# Reading a minibinder interface on a leucine-rich repeat protein

The target is an At1g61320/AtMIF1 leucine-rich repeat (LRR) domain-containing protein from a mollusc.

Target sequence: MPALKTLTVHCVSVDSIELNLCSDDQLVLDSCVIQALGSIDFLRLFDCKVNLLSVSMPLARTVVLYRCHMTDYVLQMALHGCPNIAHLNLEKCRNITQVGVEALPLKFLNLFGCRDVHRLELDCPQLLAINLGQCPNVRLYVGGVEQDLADLCGRGVQIVLPGDSIRWTHDYPP

The site lies among the strands and loops near its N-terminus. A 64-residue minibinder meets it mainly through its first helix and third strand, which pairs backbone to backbone with the target.

Starting binder: HKMTDEDLQKAIREAAKEVIASGKNKKIRIDASSHPVVQEVEVEFEAKTRTLRIDIYPKKKGQQ

Backbone model:
Amino acid sequence: MPALKTLTVHCVSVDSIELNLCSDDQLVLDSCVIQALGSIDFLRLFDCKVNLLSVSMPLARTVVLYRCHMTDYVLQMALHGCPNIAHLNLEKCRNITQVGVEALPLKFLNLFGCRDVHRLELDCPQLLAINLGQCPNVRLYVGGVEQDLADLCGRGVQIVLPGDSIRWTHDYPP
Amino acid sequence: HKMTDEDLQKAIREAAKEVIASGKNKKIRIDASSHPVVQEVEVEFEAKTRTLRIDIYPKKKGQQ
Repeated sequence: MPALKTLTVHCVSVDSIELNLCSDDQLVLDSCVIQALGSIDFLRLFDCKVNLLSVSMPLARTVVLYRCHMTDYVLQMALHGCPNIAHLNLEKCRNITQVGVEALPLKFLNLFGCRDVHRLELDCPQLLAINLGQCPNVRLYVGGVEQDLADLCGRGVQIVLPGDSIRWTHDYPP
Repeated sequence: HKMTDEDLQKAIREAAKEVIASGKNKKIRIDASSHPVVQEVEVEFEAKTRTLRIDIYPKKKGQQ
């Protein structure tokens, strides 16, 4: 598999970073390091197959990983770098099988088309909406205990169910 | 002379510094055709949104 060894982005004078590997699984990024010195609000990665993603963006509120390929561990480490995250979009990501979102101020979670995801551990009291469309095997857990997806509706959370095809358009790459 | 990963990373970093320092909409296209897996990289700054964009174009299947 062809690979680019590292990409490091250290930014002091930008509000948003967009990285597009422009690949149909033809290129792997062995290590991607993204470090923000304070002000970056947005990170968008498109079509990236990444073996290691090190992120330090303490003020970032939006992370989009569109059609990316990464392990559960890589995703977990990236989220630890974004403690103020409000919007997480993982639309059509592959190889992610379990998603744990714990004690984060997340308001919107888009898992549309994450067809490998079978376990979602959710501890997000500020959650307003979640998209689980085209996630045929996803099961919801709170505190390790499986919950019915209808329980989210009872909490007032807007939900796109696994059998639906409704996509959220405002988070898409152009 | 073949472009290494280190050469490409340096070119991207320098392009990013240049487009950001311009303070205006600016794009730099890096010819990476001598790199084994990357064909081209575009580095762009959009001033209104203060966005740094890096688009990495790999070599097409069958190009080696």

Every structure and outcome here is computed, so the rankings reflect predicted binding, with nothing measured. All edits are made in the binder.

## 1. D55I

What happens when Asp55, in the third strand, becomes isoleucine?

Prediction: The mutant ranks better and becomes the running best. Aspartate touches target Cys22, whereas isoleucine rests against Asn20. A branched, uncharged side chain probably suits the strand and is easier to bury.

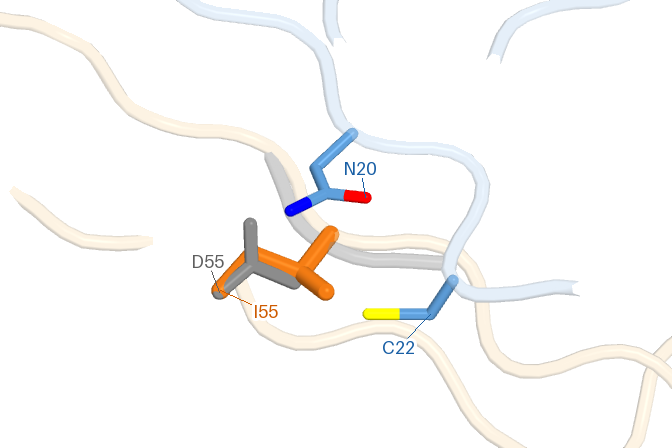
D55I near target Asn20 and Cys22, with the old side chain gray, the new one orange and target residues blue. Here and below, any dashes link polar atoms that lie close in one sampled model; some don't hold up in repeat predictions, and the text doesn't count them.

## 2. L52I

Can isoleucine stand in for Leu52 on the same strand?

Prediction: It ranks worse, so leucine stays. Both touch target Val14 and keep backbone hydrogen bonds to Ser16 and Glu18; isoleucine also meets Ile17. The contacts do not explain the drop, though branching nearer the backbone may fit poorly.

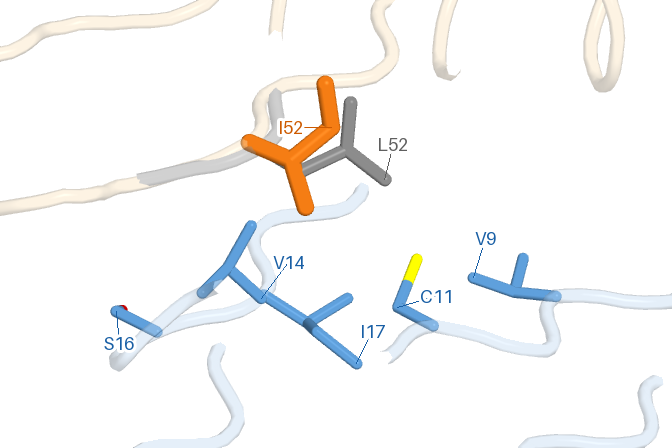
L52I with target Val14, Ser16 and Ile17.

## 3. R53I

How does isoleucine fare in place of neighboring Arg53?

Prediction: The mutant ranks far lower and is dropped. Isoleucine still touches target Glu18 but cannot form arginine's salt bridge, probably leaving that acid without a compensating charge.

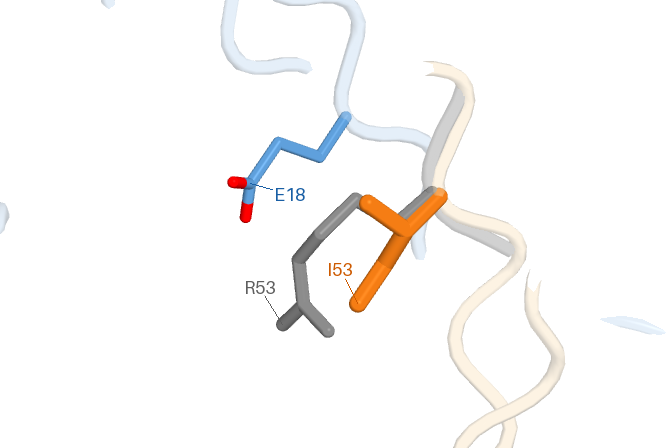
R53I beside target Glu18.

## 4. R13M

What if Arg13, in the first helix, becomes methionine?

Prediction: This ranks higher and joins D55I in the running best. Arginine has no lasting contact with the target, while methionine reaches its Val9. Binder Ile12 also settles against Leu7, although binder Ile56 leaves Leu19. Better nonpolar packing along the helix is a plausible cause.

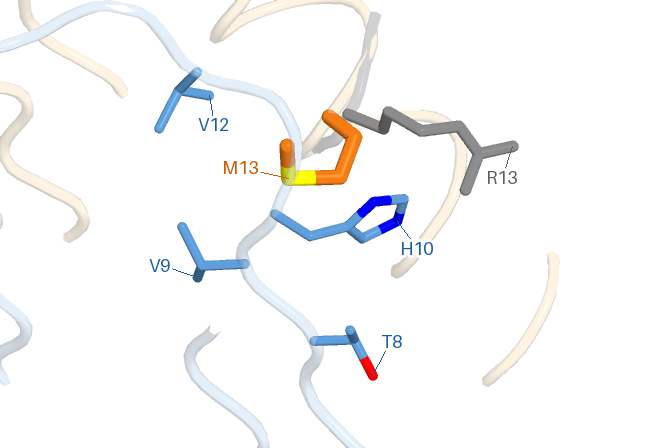
R13M with target Thr8, Val9, His10 and Val12.

## 5. T51Q

What does glutamine do in place of Thr51, in the third strand?

Prediction: It ranks far worse, and threonine stays. Threonine lies against target Ser16 and Glu18; glutamine hydrogen-bonds to Ser16 but loses Glu18. Binder Ile12 also leaves Leu7, while Ile56 regains Leu19. A compact, strand-favoring residue seems to matter more than the added bond.

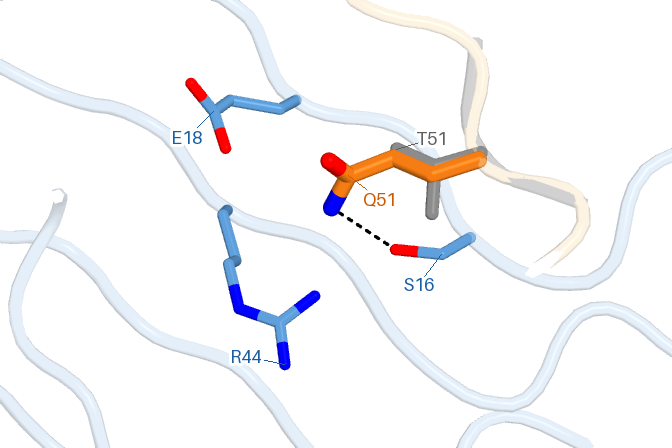
T51Q with target Ser16, Glu18 and Arg44.

## 6. R50K

Is lysine interchangeable with Arg50, on the same strand?

Prediction: The mutant ranks about the same, and the running best stands. Lysine keeps the backbone bonds to target Asp15 and Ser16, but loses the Asp15 salt bridge and a hydrogen bond to Ser13's backbone. Those side-chain links appear dispensable.

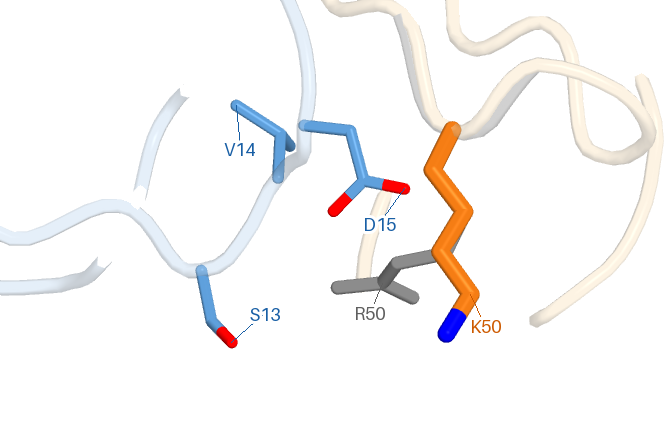
R50K near target Ser13, Val14 and Asp15.

## 7. K61A

What follows from trimming Lys61, in the binder's tail, to alanine?

Prediction: The ranking hardly moves, and the edit is not kept. Neither residue holds a contact with the target, so there is little to gain or lose.

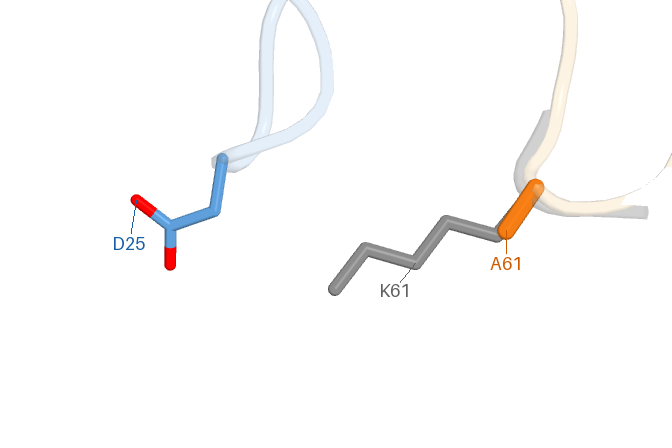
K61A with target Asp25.

## 8. R53H

Can histidine take over from Arg53?

Prediction: It ranks far worse and is discarded. A hydrogen bond to target Glu18 replaces the salt bridge, and new contacts at binder Ile56 and Pro58 do not compensate. Histidine is shorter and mostly neutral, so this result, like R53I, suggests that Glu18 wants a positive partner.

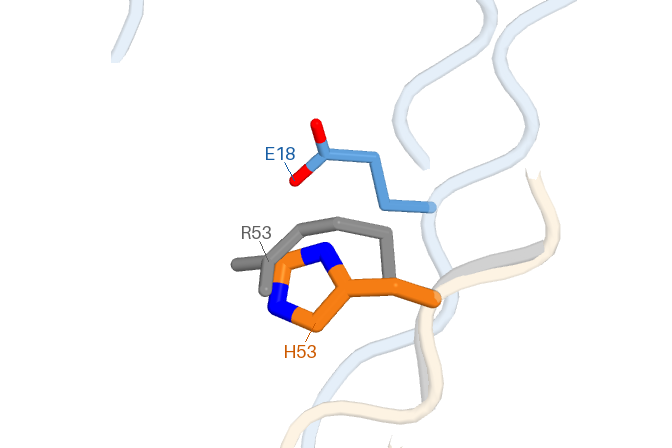
R53H beside target Glu18.

## 9. I54L

How does the third strand respond when Ile54 becomes leucine?

Prediction: The mutant ranks about level, so isoleucine remains. Backbone bonds to target Glu18 and Asn20 persist, and the contact with Leu19 passes to binder Ile56. The helix loses its contacts with Leu7 and Val9 at no evident cost, a caution against crediting any single contact.

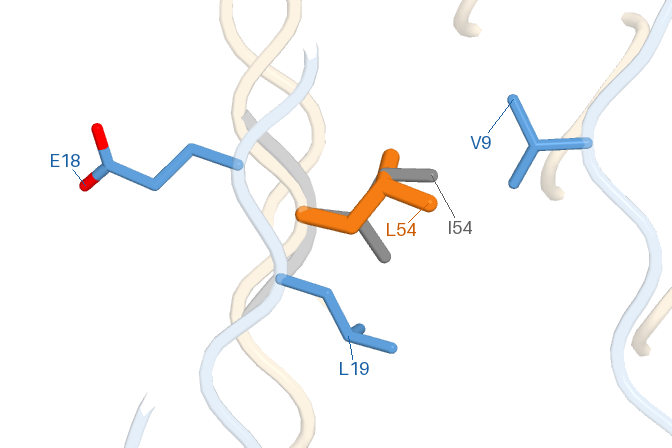
I54L with target Val9, Glu18 and Leu19.

## 10. R50N

What if Arg50 becomes the shorter, neutral asparagine?

Prediction: It ranks much the same and is not adopted. Asparagine keeps the backbone pairing, touches target Val14 and hydrogen-bonds to Asp15 in place of the salt bridge. A positive charge seems unnecessary here.

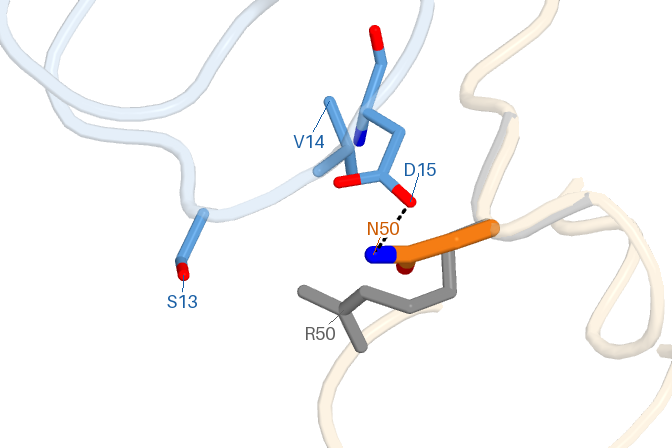
R50N near target Ser13, Val14 and Asp15.

## 11. K59R

Does arginine differ from Lys59, in the loop after the third strand?

Prediction: The rank is essentially unchanged, and lysine stays. Lysine only grazes target Gln26, and arginine only brushes Asp25. Binder Ile56 regains Leu19, to no apparent benefit.

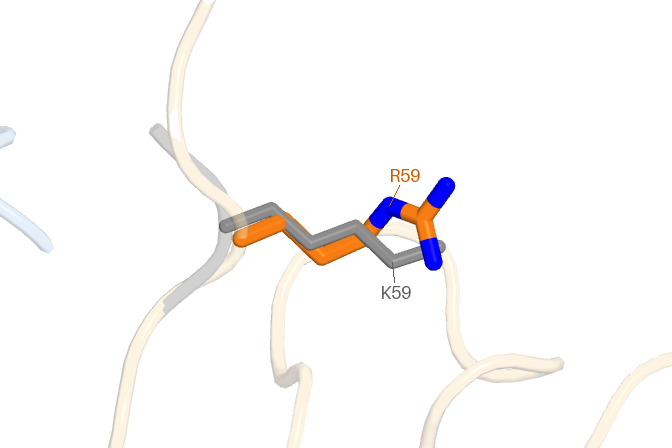
K59R, with no target residue close enough to draw.

## 12. Y57I

What happens when isoleucine replaces Tyr57, late in the third strand?

Prediction: This mutant ranks alongside the running best without replacing it. Tyrosine leans on target Cys22, while isoleucine makes no lasting contact, so the ring probably contributes little.

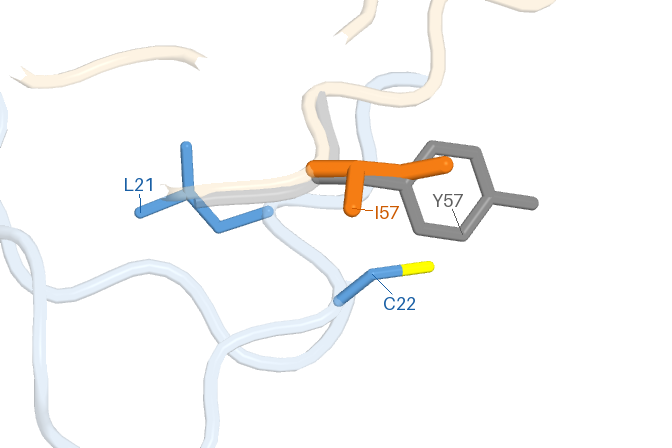
Y57I with target Leu21 and Cys22.

## 13. F45A

What about alanine for Phe45, in the second strand?

Prediction: It ranks about the same, and phenylalanine is retained. The ring's contact with target Val14 disappears, but binder Arg50 now touches that valine, perhaps making up the difference.

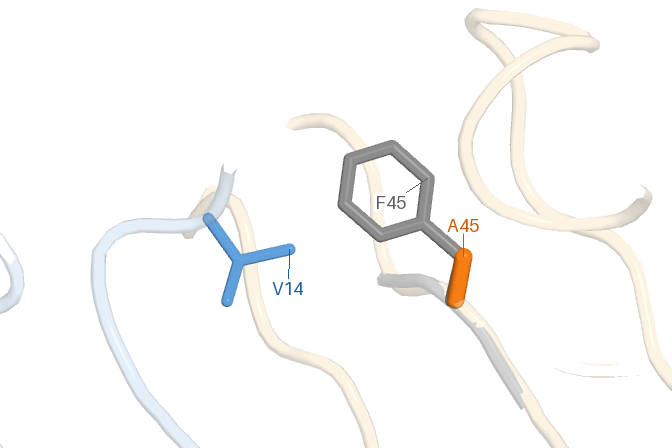
F45A near target Val14.

## 14. L52V

How does the smaller valine compare with Leu52?

Prediction: Valine ranks lower and is set aside. In the running best, leucine spans target Val12 and Val14; valine keeps Val14 and gains Ile17 but loses Val12, as does binder Ile20. Both valine and isoleucine branch next to the backbone, so this spot seems to prefer leucine's shape.

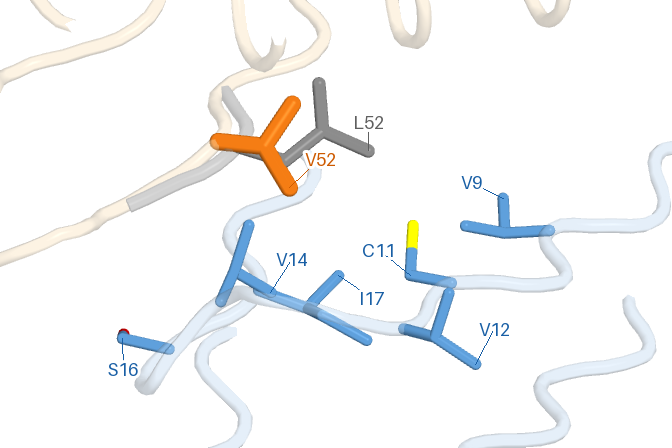
L52V with target Val12, Val14, Ser16 and Ile17.

## 15. I12K

What does lysine do in place of Ile12, in the first helix?

Prediction: The mutant ranks far lower, leaving the running best unchanged. Lysine still touches target Leu7 and adds a hydrogen bond to Thr8's backbone, while binder Met13 loses Val9. Placing a charge against this nonpolar patch likely costs more than the bond returns.

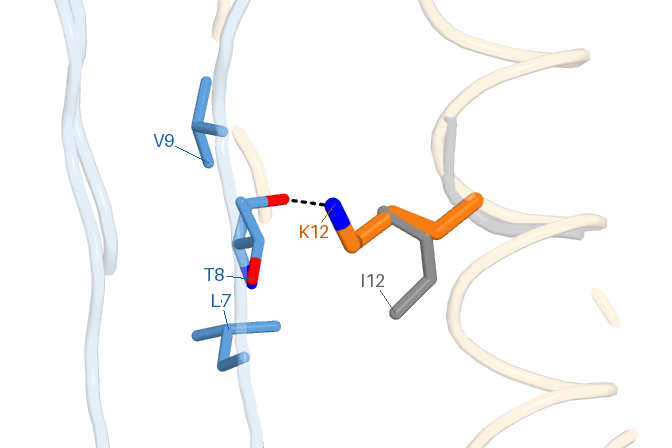
I12K with target Leu7, Thr8 and Val9.

## 16. R50L

And if Arg50 becomes leucine?

Prediction: It ranks worse, so arginine stays. Leucine keeps the backbone pairing and touches target Val14 and Asp15, but offers the acid no polar group. Since lysine and asparagine are tolerated, polarity may be what counts, though the helix also loses contacts with target Leu7 and Val12.

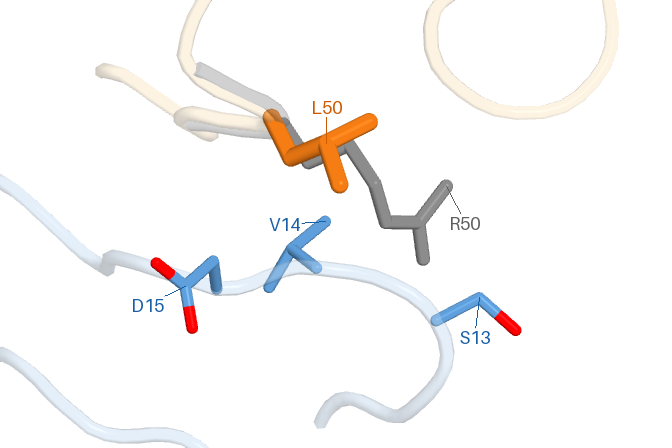
R50L near target Ser13, Val14 and Asp15.

## 17. I20W

How does tryptophan fare in place of Ile20, in the first helix?

Prediction: It ranks far worse and is not kept. Isoleucine sits against target Val12 and Val14; tryptophan keeps Val14 but trades Val12 for Cys11. The large ring probably fits this patch poorly.

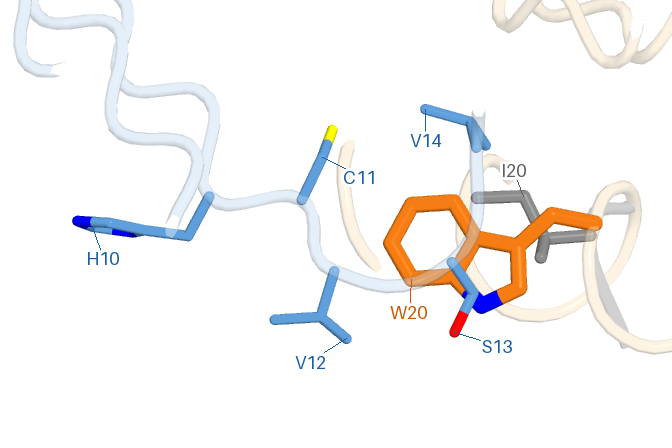
I20W with target Cys11, Val12 and Val14.

## What the target wants

The best design overall carries D55I and R13M. It ranks far better than the start, and its interface is predicted with confidence.

Final binder: HKMTDEDLQKAIMEAAKEVIASGKNKKIRIDASSHPVVQEVEVEFEAKTRTLRIIIYPKKKGQQ

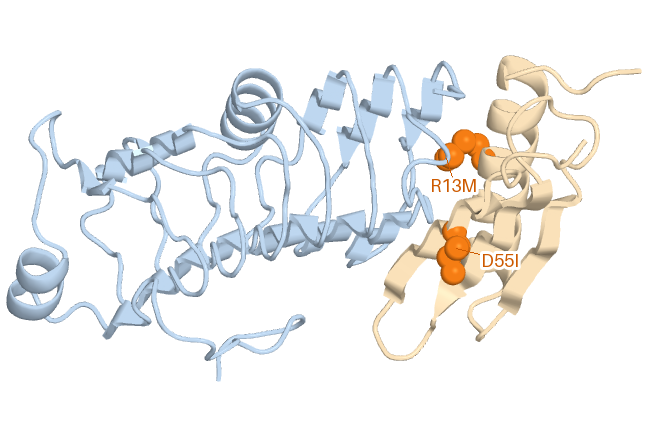
The final complex, with the target pale blue, the binder pale orange and side chains that differ from the start as orange spheres.

The predictions favor a third strand paired with the target's backbone from Asp15 to Asn20. On that binder strand, they favor a polar residue at 50, compact threonine at 51, leucine at 52, arginine at 53 facing target Glu18, and isoleucine over aspartate at 55. On the helix, they favor nonpolar side chains of moderate size: Ile12 against target Leu7, Met13 against Val9, and Ile20 against Val12 and Val14.

Binder positions 45, 54, 57, 59 and 61 tolerate the edits tried. The predictions argue against losing the charge at 53, adding one at 12, placing a bulky ring at 20, branching next to the backbone at 52, and using glutamine at 51 or leucine at 50. An extra hydrogen bond does not appear to repay a poor match in shape or charge.